Scientist: The target is a bacterial uroporphyrinogen decarboxylase (URO-D) domain-containing protein: MAGDVYRPSGFWCPFFHYVADFFGMENYFVKMYTHPEVVHAVTRHVVDFHLEANRRFFAAAGDEIDAYFFGNDFGTQRGLLISREMMAEFIFPYFRQLTALAHESGYHVILHSCGSIYDVIPDLIDMGVDALHPLQARAANMEAERLAADFGGELAFIGGIDTQDLLVNGKPDDISADVERIKRLLGPRLVVSPSHEAVLPNVSPRNLLAMAQAARR

The starting binder is a nanobody, numbered sequentially rather than by an antibody scheme: EVQLVESGGGVVQPGGSLRLSCAASGFTFSKRNMSWVRQAPGKGPEWVSYIYHDGDLTRYADSVKGRFTISRDNSKNTLYLQMNSLRPEDTALYYCAKPGYRDELGRYDLSSQGTLVTVSS

Backbone model:
């Protein structure tokens, strides 16, 4: 039991959200154009804190964990919150420092990012993301078939079960069938979980059990 | 199996031009960003250029800006490097590579044979 559990951990570091909260979302986007040096300065300070926190944590954790798990929500249901060009300037340089630290420490990297992030998955692979969580099944271009065709064999996947409709409104047999479909498409690099981080109170225990039982088969 | 096969190297005089090609297979080339990396005799690897999977963004090392042009043809799974105004210090084995996080550490995954470019009088 305990020795067979994959153990993700680490200080989460949602620096995109922290910096956005610091400026306010609208002002953040304006400052990217008008005062990019200020945005970089604030982002650097936030990320430097988390790099040091994680450096200390990883040194203490050693072999007790298997992966660095952190999140930055880059997408809406329809696409990216900011353009790929803006991400390349204001996000990616800091993002890759976090992933490099995790890899240098011997860990895989799991990224949590809700929404449609399809357009930057190639960049996430380049930057050392080993697994994506959660695959928001109903977000644009995030269906399992497309991800398998475009990225099969290059990423592991965590999630893919639709929490917005299927887990809430479906029946246990529908859940089991969808789990089998996702396992077939995404293969052995799949960890079955809900497509959102939190399971909503309106998801029935029977449907959660069906998902768990189908995943274990 | 991932394969990257470089070609187009050769011996050229200073000021000359060469065009390198890289044939890719074993992965979805059109969905991966790509780089050129070179290694001069007795030196460590040096990043040369980078291109987005769709070709919309290119980047270059300062030492080659204005002289080298990276491009790709996704329909042919081929990456290119046009090298103009070549200098003796451009002499190196040239590799195409998939970018990775170790690139910042100077540790590139160079699993191919490369193609040799020699610039000399």

Colleague: All structures and effects on binding here are computed predictions, not laboratory measurements.

Scientist: The first trial puts arginine in place of binder Pro99, which rests on target Asp126, and threonine in place of Tyr101, which lies against target Ala100, His103 and Gly128 and shares a backbone hydrogen bond with Asp126. Does that help or hurt?

Colleague: It hurts, by prediction, and no reliable pose emerges. Losing the aromatic ring or proline's rigidity could be responsible.

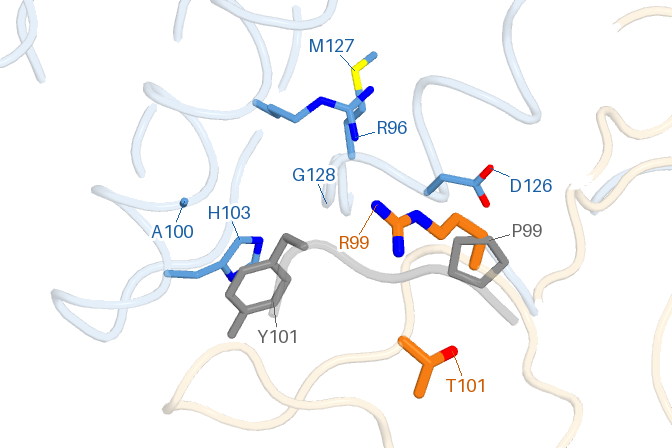
Threonine in place of Tyr101 and arginine in place of Pro99, overlaid on the earlier pose, with old side chains gray, new ones orange and target residues, including His103 and Asp126, blue. Only one of the repeated predictions is pictured each time, with dashes for its possible hydrogen bonds; the text goes by what most predictions agree on, which may be fewer bonds.

Scientist: Take phenylalanine in place of binder Tyr101, and aspartate in place of binder Glu104, which forms a salt bridge with target Arg96. Does binding weaken or strengthen?

Colleague: Neither; predicted binding is steady, so the start remains the running best. Phe101 keeps tyrosine's contacts and adds target Met127, Asp104 hardly reaches Arg96, and binder Thr28 settles against target Asp150. The hydroxyl and the salt bridge look dispensable here, unless gains and losses cancel.

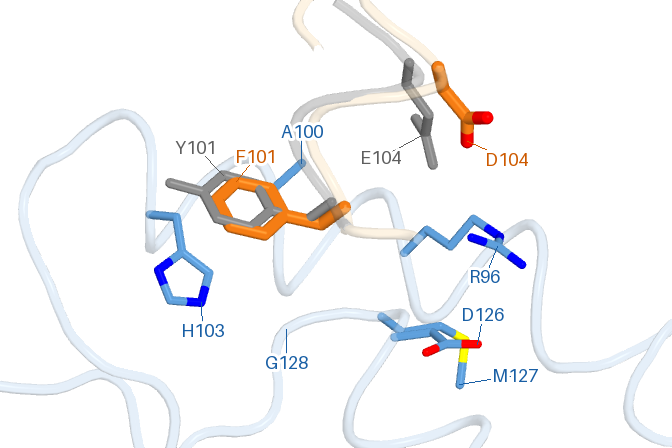
Phenylalanine in place of Tyr101 and aspartate in place of Glu104, with target Arg96, His103 and Met127.

Scientist: Next come proline in place of binder Thr28, which grazes target Ala149 and Asp150, and tryptophan in place of binder Glu104, Arg96's partner. Tell me whether they affect binding.

Colleague: They don't appear to in the prediction, and neither is kept. Pro28 sits against target Asp150, and Trp104 against target Arg96 and Gln97. The added packing may offset the lost salt bridge.

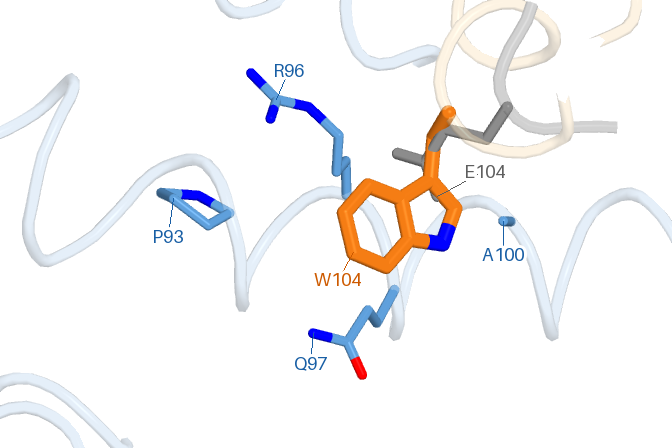
Tryptophan in place of Glu104, with target Arg96 and Gln97.

Scientist: Binder Gly100 only brushes target Asp126. What's the binding outcome of isoleucine in its place?

Colleague: A predicted reduction, with no dependable pose. A branched side chain may not fit, or the loop may need a backbone shape that glycine adopts easily.

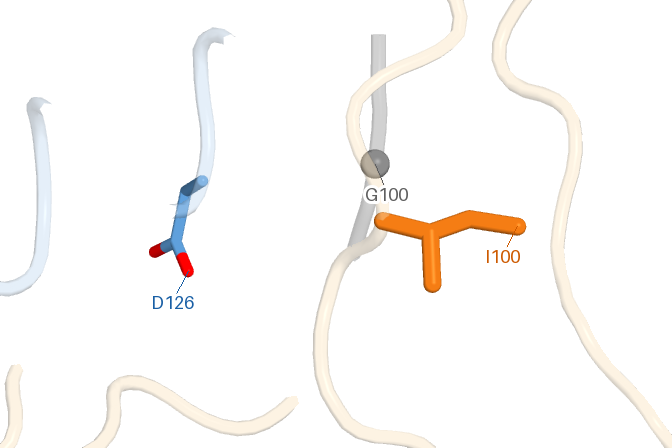
Isoleucine in place of Gly100, with target Asp126.

Scientist: Binder Lys31 hydrogen-bonds to target Tyr118 and touches Asp150, while binder Asp54 pairs with target Arg84. Is tryptophan in place of Lys31, with glutamate in place of Asp54, likely to be harmful?

Colleague: Yes, it's predicted to be, and the binder's placement becomes uncertain. Tryptophan's bulk or glutamate's extra length might disrupt those polar contacts.

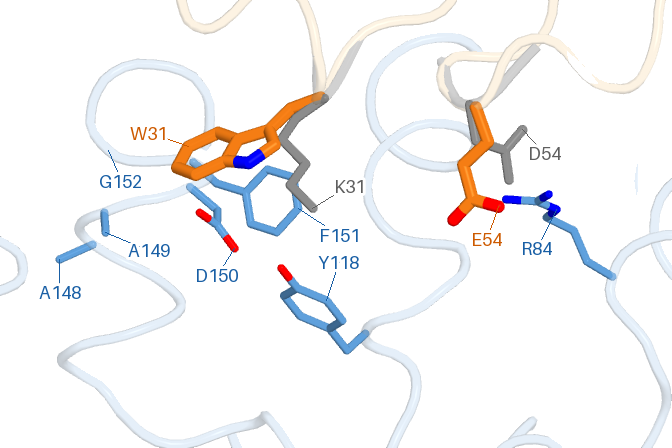
Tryptophan in place of Lys31 and glutamate in place of Asp54, overlaid on the earlier pose near target Arg84, Tyr118 and Asp150.

Scientist: For my report, what is the expected effect of tyrosine in place of binder Glu104, the acid facing target Arg96?

Colleague: It's expected to diminish binding in this design, with no trustworthy pose. The contacts don't explain why, since earlier variants tolerate losing that salt bridge.

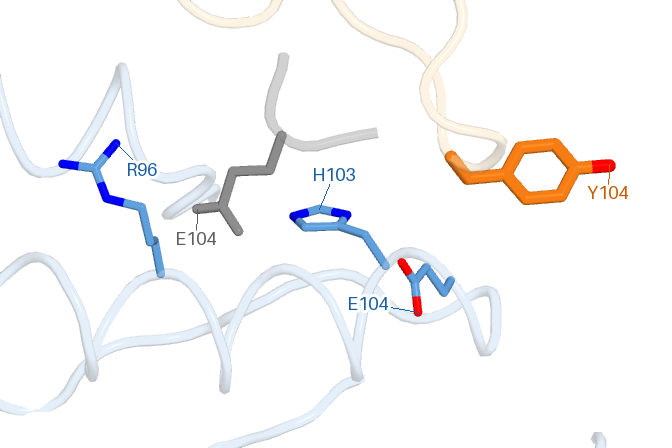
Tyrosine in place of Glu104, overlaid on the earlier pose near target Arg96 and His103.

Scientist: Binder Arg32 forms salt bridges with target Asp126 and Glu154. Does tyrosine in its place help or hurt?

Colleague: It hurts predicted binding, and no clear pose remains. A neutral ring probably cannot replace a positive group that engages two carboxylates at once.

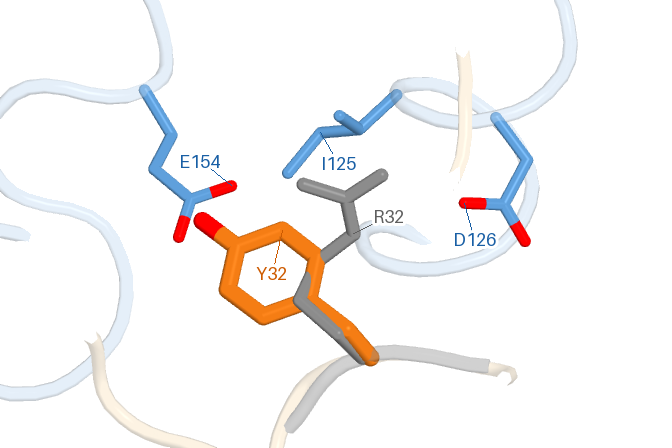
Tyrosine in place of Arg32, overlaid on the earlier pose near target Asp126 and Glu154.

Scientist: Consider lysine in place of binder Asp54 and aspartate in place of binder Glu104, the partners of target Arg84 and Arg96 respectively. Does binding weaken or strengthen?

Colleague: It weakens in the model, without a settled pose. Asp104 appears in an earlier neutral pair, so I suspect the lysine, whose charge would repel Arg84, though it isn't tested alone.

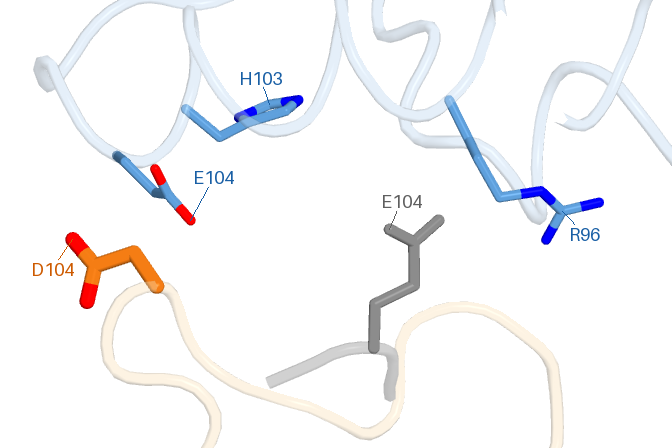
Aspartate in place of Glu104, overlaid on the earlier pose near target Arg96 and His103.

Scientist: Binder Thr28 just skims target Ala149 and Asp150. Tell me whether asparagine in its place affects binding.

Colleague: It seems to: predicted binding improves, making this the running best. Asn28 hydrogen-bonds to the backbone of target Asp150, probably because its amide reaches farther than threonine's hydroxyl.

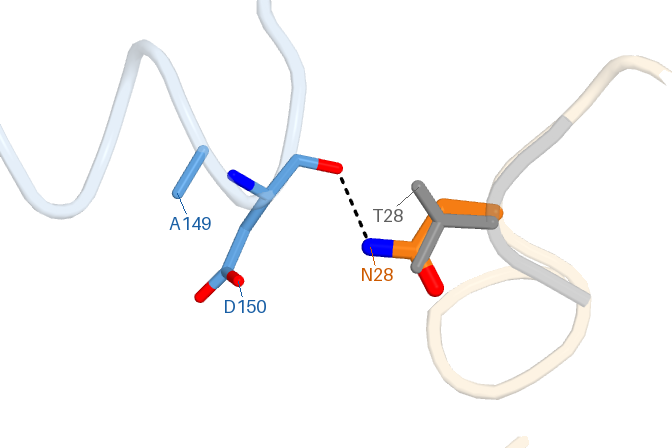
Asparagine in place of Thr28, with target Ala149 and Asp150.

Scientist: What's the outcome of tryptophan in place of binder Phe27 and tyrosine in place of Lys98? Both old residues have only marginal contact with target Glu154.

Colleague: A large predicted reduction, with no credible pose. Bigger side chains might distort the binder's loops, and removing a positive charge near Glu154 might also cost something.

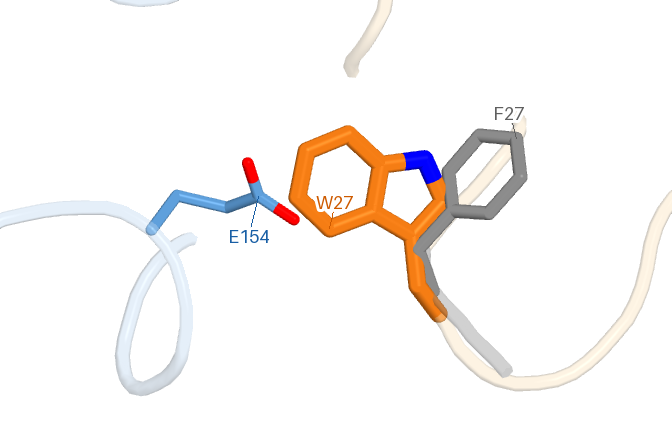
Tryptophan in place of Phe27, overlaid on the earlier pose near target Glu154.

Scientist: Now take threonine in place of binder Asn28, which bonds to target Asp150's backbone, and alanine in place of binder Thr58, which has no consistent target contact. Is that likely to be harmful?

Colleague: Yes, harm is predicted, and the pose is unresolved. Giving up asparagine's hydrogen bond plausibly contributes, but the start has a defined pose with Thr28, so Ala58 may matter too.

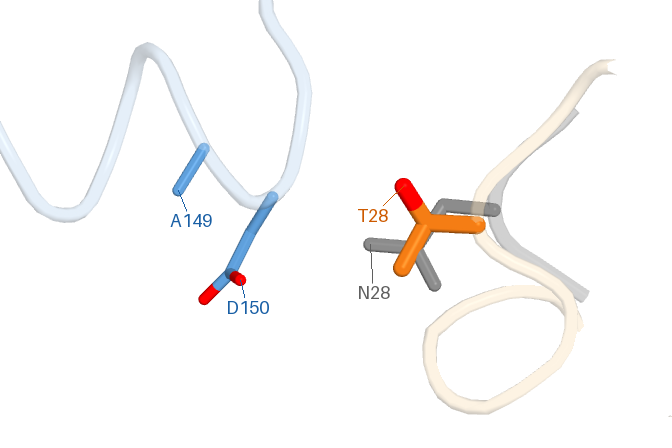
Threonine in place of Asn28, with target Ala149 and Asp150.

Scientist: Binder Tyr101 now lies against target Ala100, His103, Met127 and Gly128, and binder Glu104 still pairs with target Arg96. Briefly, what is the expected effect of tryptophan in place of each?

Colleague: It's expected to enhance binding, and both join Asn28 in the running best. Trp101 keeps the backbone bond to target Asp126 and trades Met127 for the target's own Glu104, while Trp104 covers target Arg96 and Gln97. Binder Asn28 gains a hydrogen bond to target Ala149's backbone, and binder Lys98 a salt bridge with target Glu154. Broader rings may seat the binder better against the helix, but neither substitution can take sole credit.

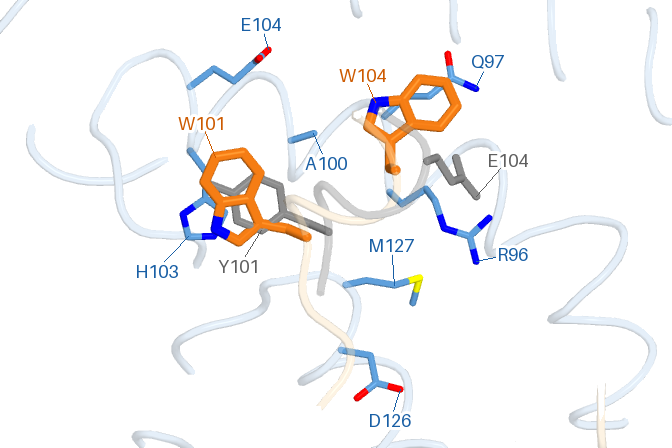
Tryptophan in place of both Tyr101 and Glu104, with target Arg96, Gln97, Ala100 and His103.

Scientist: Binder Tyr50 lightly touches target Asp123 and Asp126, and binder Lys98 has that bridge to Glu154. Does asparagine in place of Tyr50, with glutamate in place of Lys98, help or hurt?

Colleague: It hurts badly in the prediction, leaving no reliable pose. Glutamate would probably repel Glu154, and losing Tyr50's ring may remove support for neighboring binder residues.

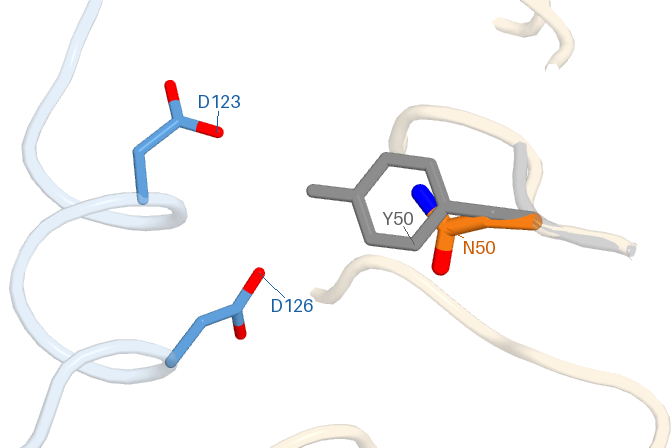
Asparagine in place of Tyr50, overlaid on the earlier pose near target Asp123 and Asp126.

Scientist: Binder Arg32 touches target Ile125 and bridges Asp126 and Glu154, while binder Asn33 hydrogen-bonds to target Asp123 and Asp126. Does aspartate in place of Arg32, with histidine in place of Asn33, weaken or strengthen binding?

Colleague: It greatly weakens modelled binding, and the binder can't be placed with confidence. Aspartate likely turns attraction to this acidic patch into repulsion, and histidine may not reproduce asparagine's bonding geometry.

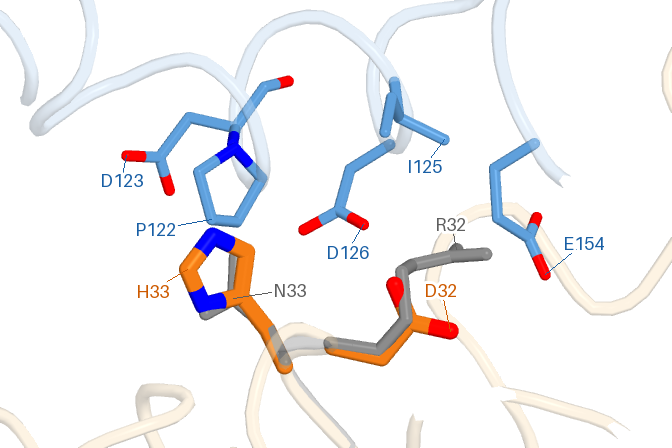
Aspartate in place of Arg32 and histidine in place of Asn33, overlaid on the earlier pose near target Asp123, Asp126 and Glu154.

Scientist: Binder Trp104 rests on target Arg96 and Gln97. Tell me whether tyrosine in its place affects binding.

Colleague: It seems to: computed binding improves, and Tyr104 enters the running best. It keeps both contacts and adds target Ala100, although binder Asn28 loses its bond to Ala149. The smaller ring may fit this helix better here. Tyr104 is unfavorable in the starting design, so its value apparently depends on Trp101, Asn28 or both.

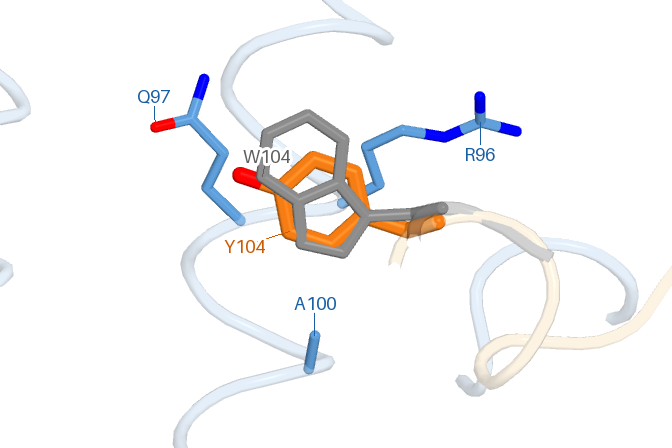
Tyrosine in place of Trp104, with target Arg96, Gln97 and Ala100.

Scientist: What's the outcome of aspartate in place of binder Asn33, the hydrogen-bond partner of target Asp123 and Asp126?

Colleague: A large predicted reduction, with no convincing pose. The shape hardly changes, so the likely cause is swapping a hydrogen-bond donor for a negative charge beside two acids.

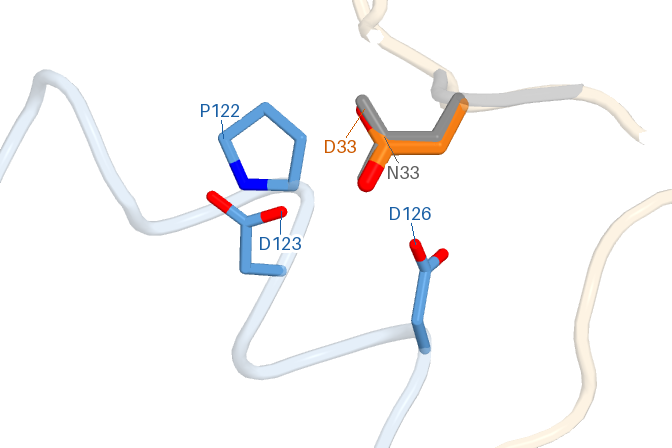
Aspartate in place of Asn33, overlaid on the earlier pose near target Asp123 and Asp126.

Scientist: Binder Pro99 sits against target Asp126. Is arginine in its place, on its own, likely to be harmful?

Colleague: Yes, it's predicted to be very harmful, and no firm pose results. Despite the nearby acid, a compact, rigid residue seems to matter more here than a positive charge.

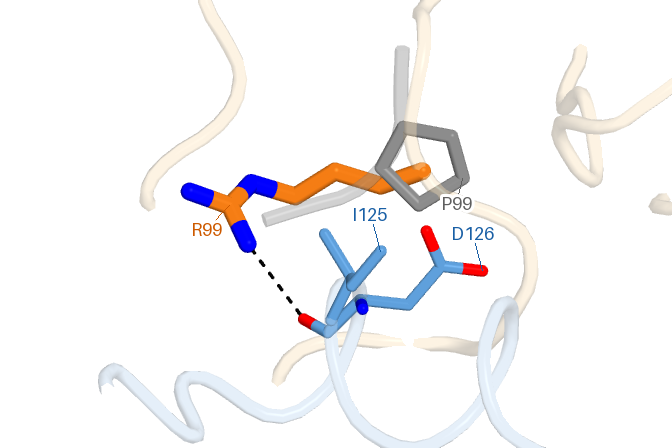
Arginine in place of Pro99, with target Ile125 and Asp126.

Scientist: In the running best, binder His53 leans on target Pro122, and binder Asp56 scarcely reaches target Arg84. In short, what is the expected effect of tyrosine in place of each?

Colleague: It's expected to enhance binding, and both are kept. Tyr53 stays against Pro122 and hydrogen-bonds to target Arg84 and the backbone of Asp119, while Tyr56 lies against Arg84. Tyrosine's combination of ring and hydroxyl probably suits this partly polar surface, though the two contributions aren't separated.

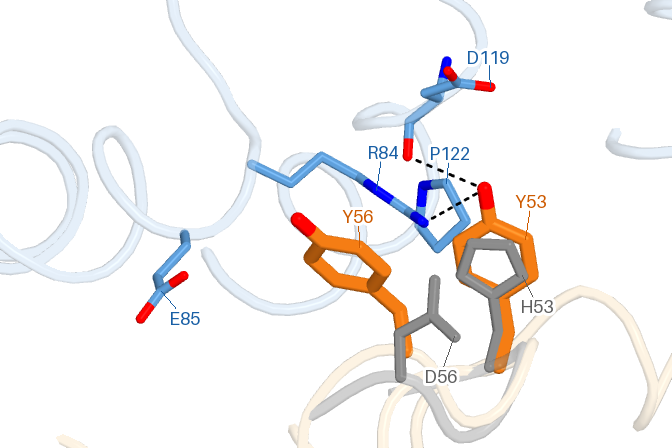
Tyrosine in place of both His53 and Asp56, with target Arg84, Asp119 and Pro122.

Scientist: Which design is best overall?

Colleague: The one carrying Asn28, Tyr53, Tyr56, Trp101 and Tyr104, which has a confidently modelled interface and is predicted to bind far better than the start: EVQLVESGGGVVQPGGSLRLSCAASGFNFSKRNMSWVRQAPGKGPEWVSYIYYDGYLTRYADSVKGRFTISRDNSKNTLYLQMNSLRPEDTALYYCAKPGWRDYLGRYDLSSQGTLVTVSS

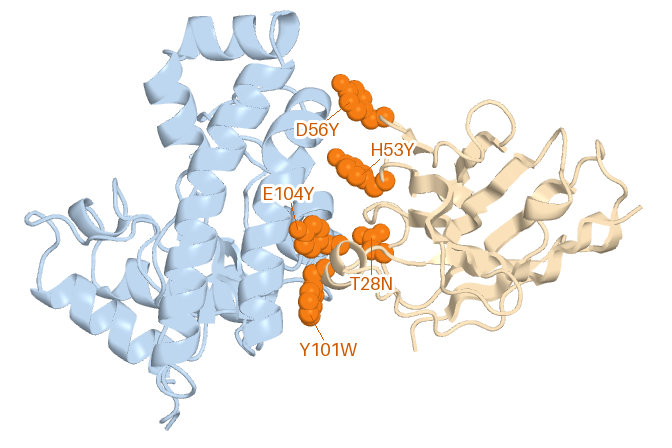
The final complex, with the target pale blue, the binder pale orange and side chains that differ from the start as orange spheres.

Scientist: What does this target want from a binder?

Colleague: The predictions favor positive charges and hydrogen-bond donors facing the target's acidic Asp123, Asp126 and Glu154, supplied by binder Arg32, Asn33 and Lys98. Nearby, binder Asn28 bonds to target Asp150's backbone, and binder Lys31 to target Tyr118.

Around that polar center, they favor aromatic rings. Binder Trp101 and Tyr104 together cover the target helix from Arg96 to Glu104, whose acid pairs with binder Arg107. Binder Tyr52, Tyr53 and Tyr56 gather around target Arg84, with binder Asp54 supplying the salt bridge.

They argue against an acid at binder position 33, tyrosine at 32, and large side chains in place of Pro99 or Gly100. Less certainly, because the evidence comes from paired substitutions, they also disfavor charge reversal at 32, 54 or 98 and tryptophan at 27 or 31.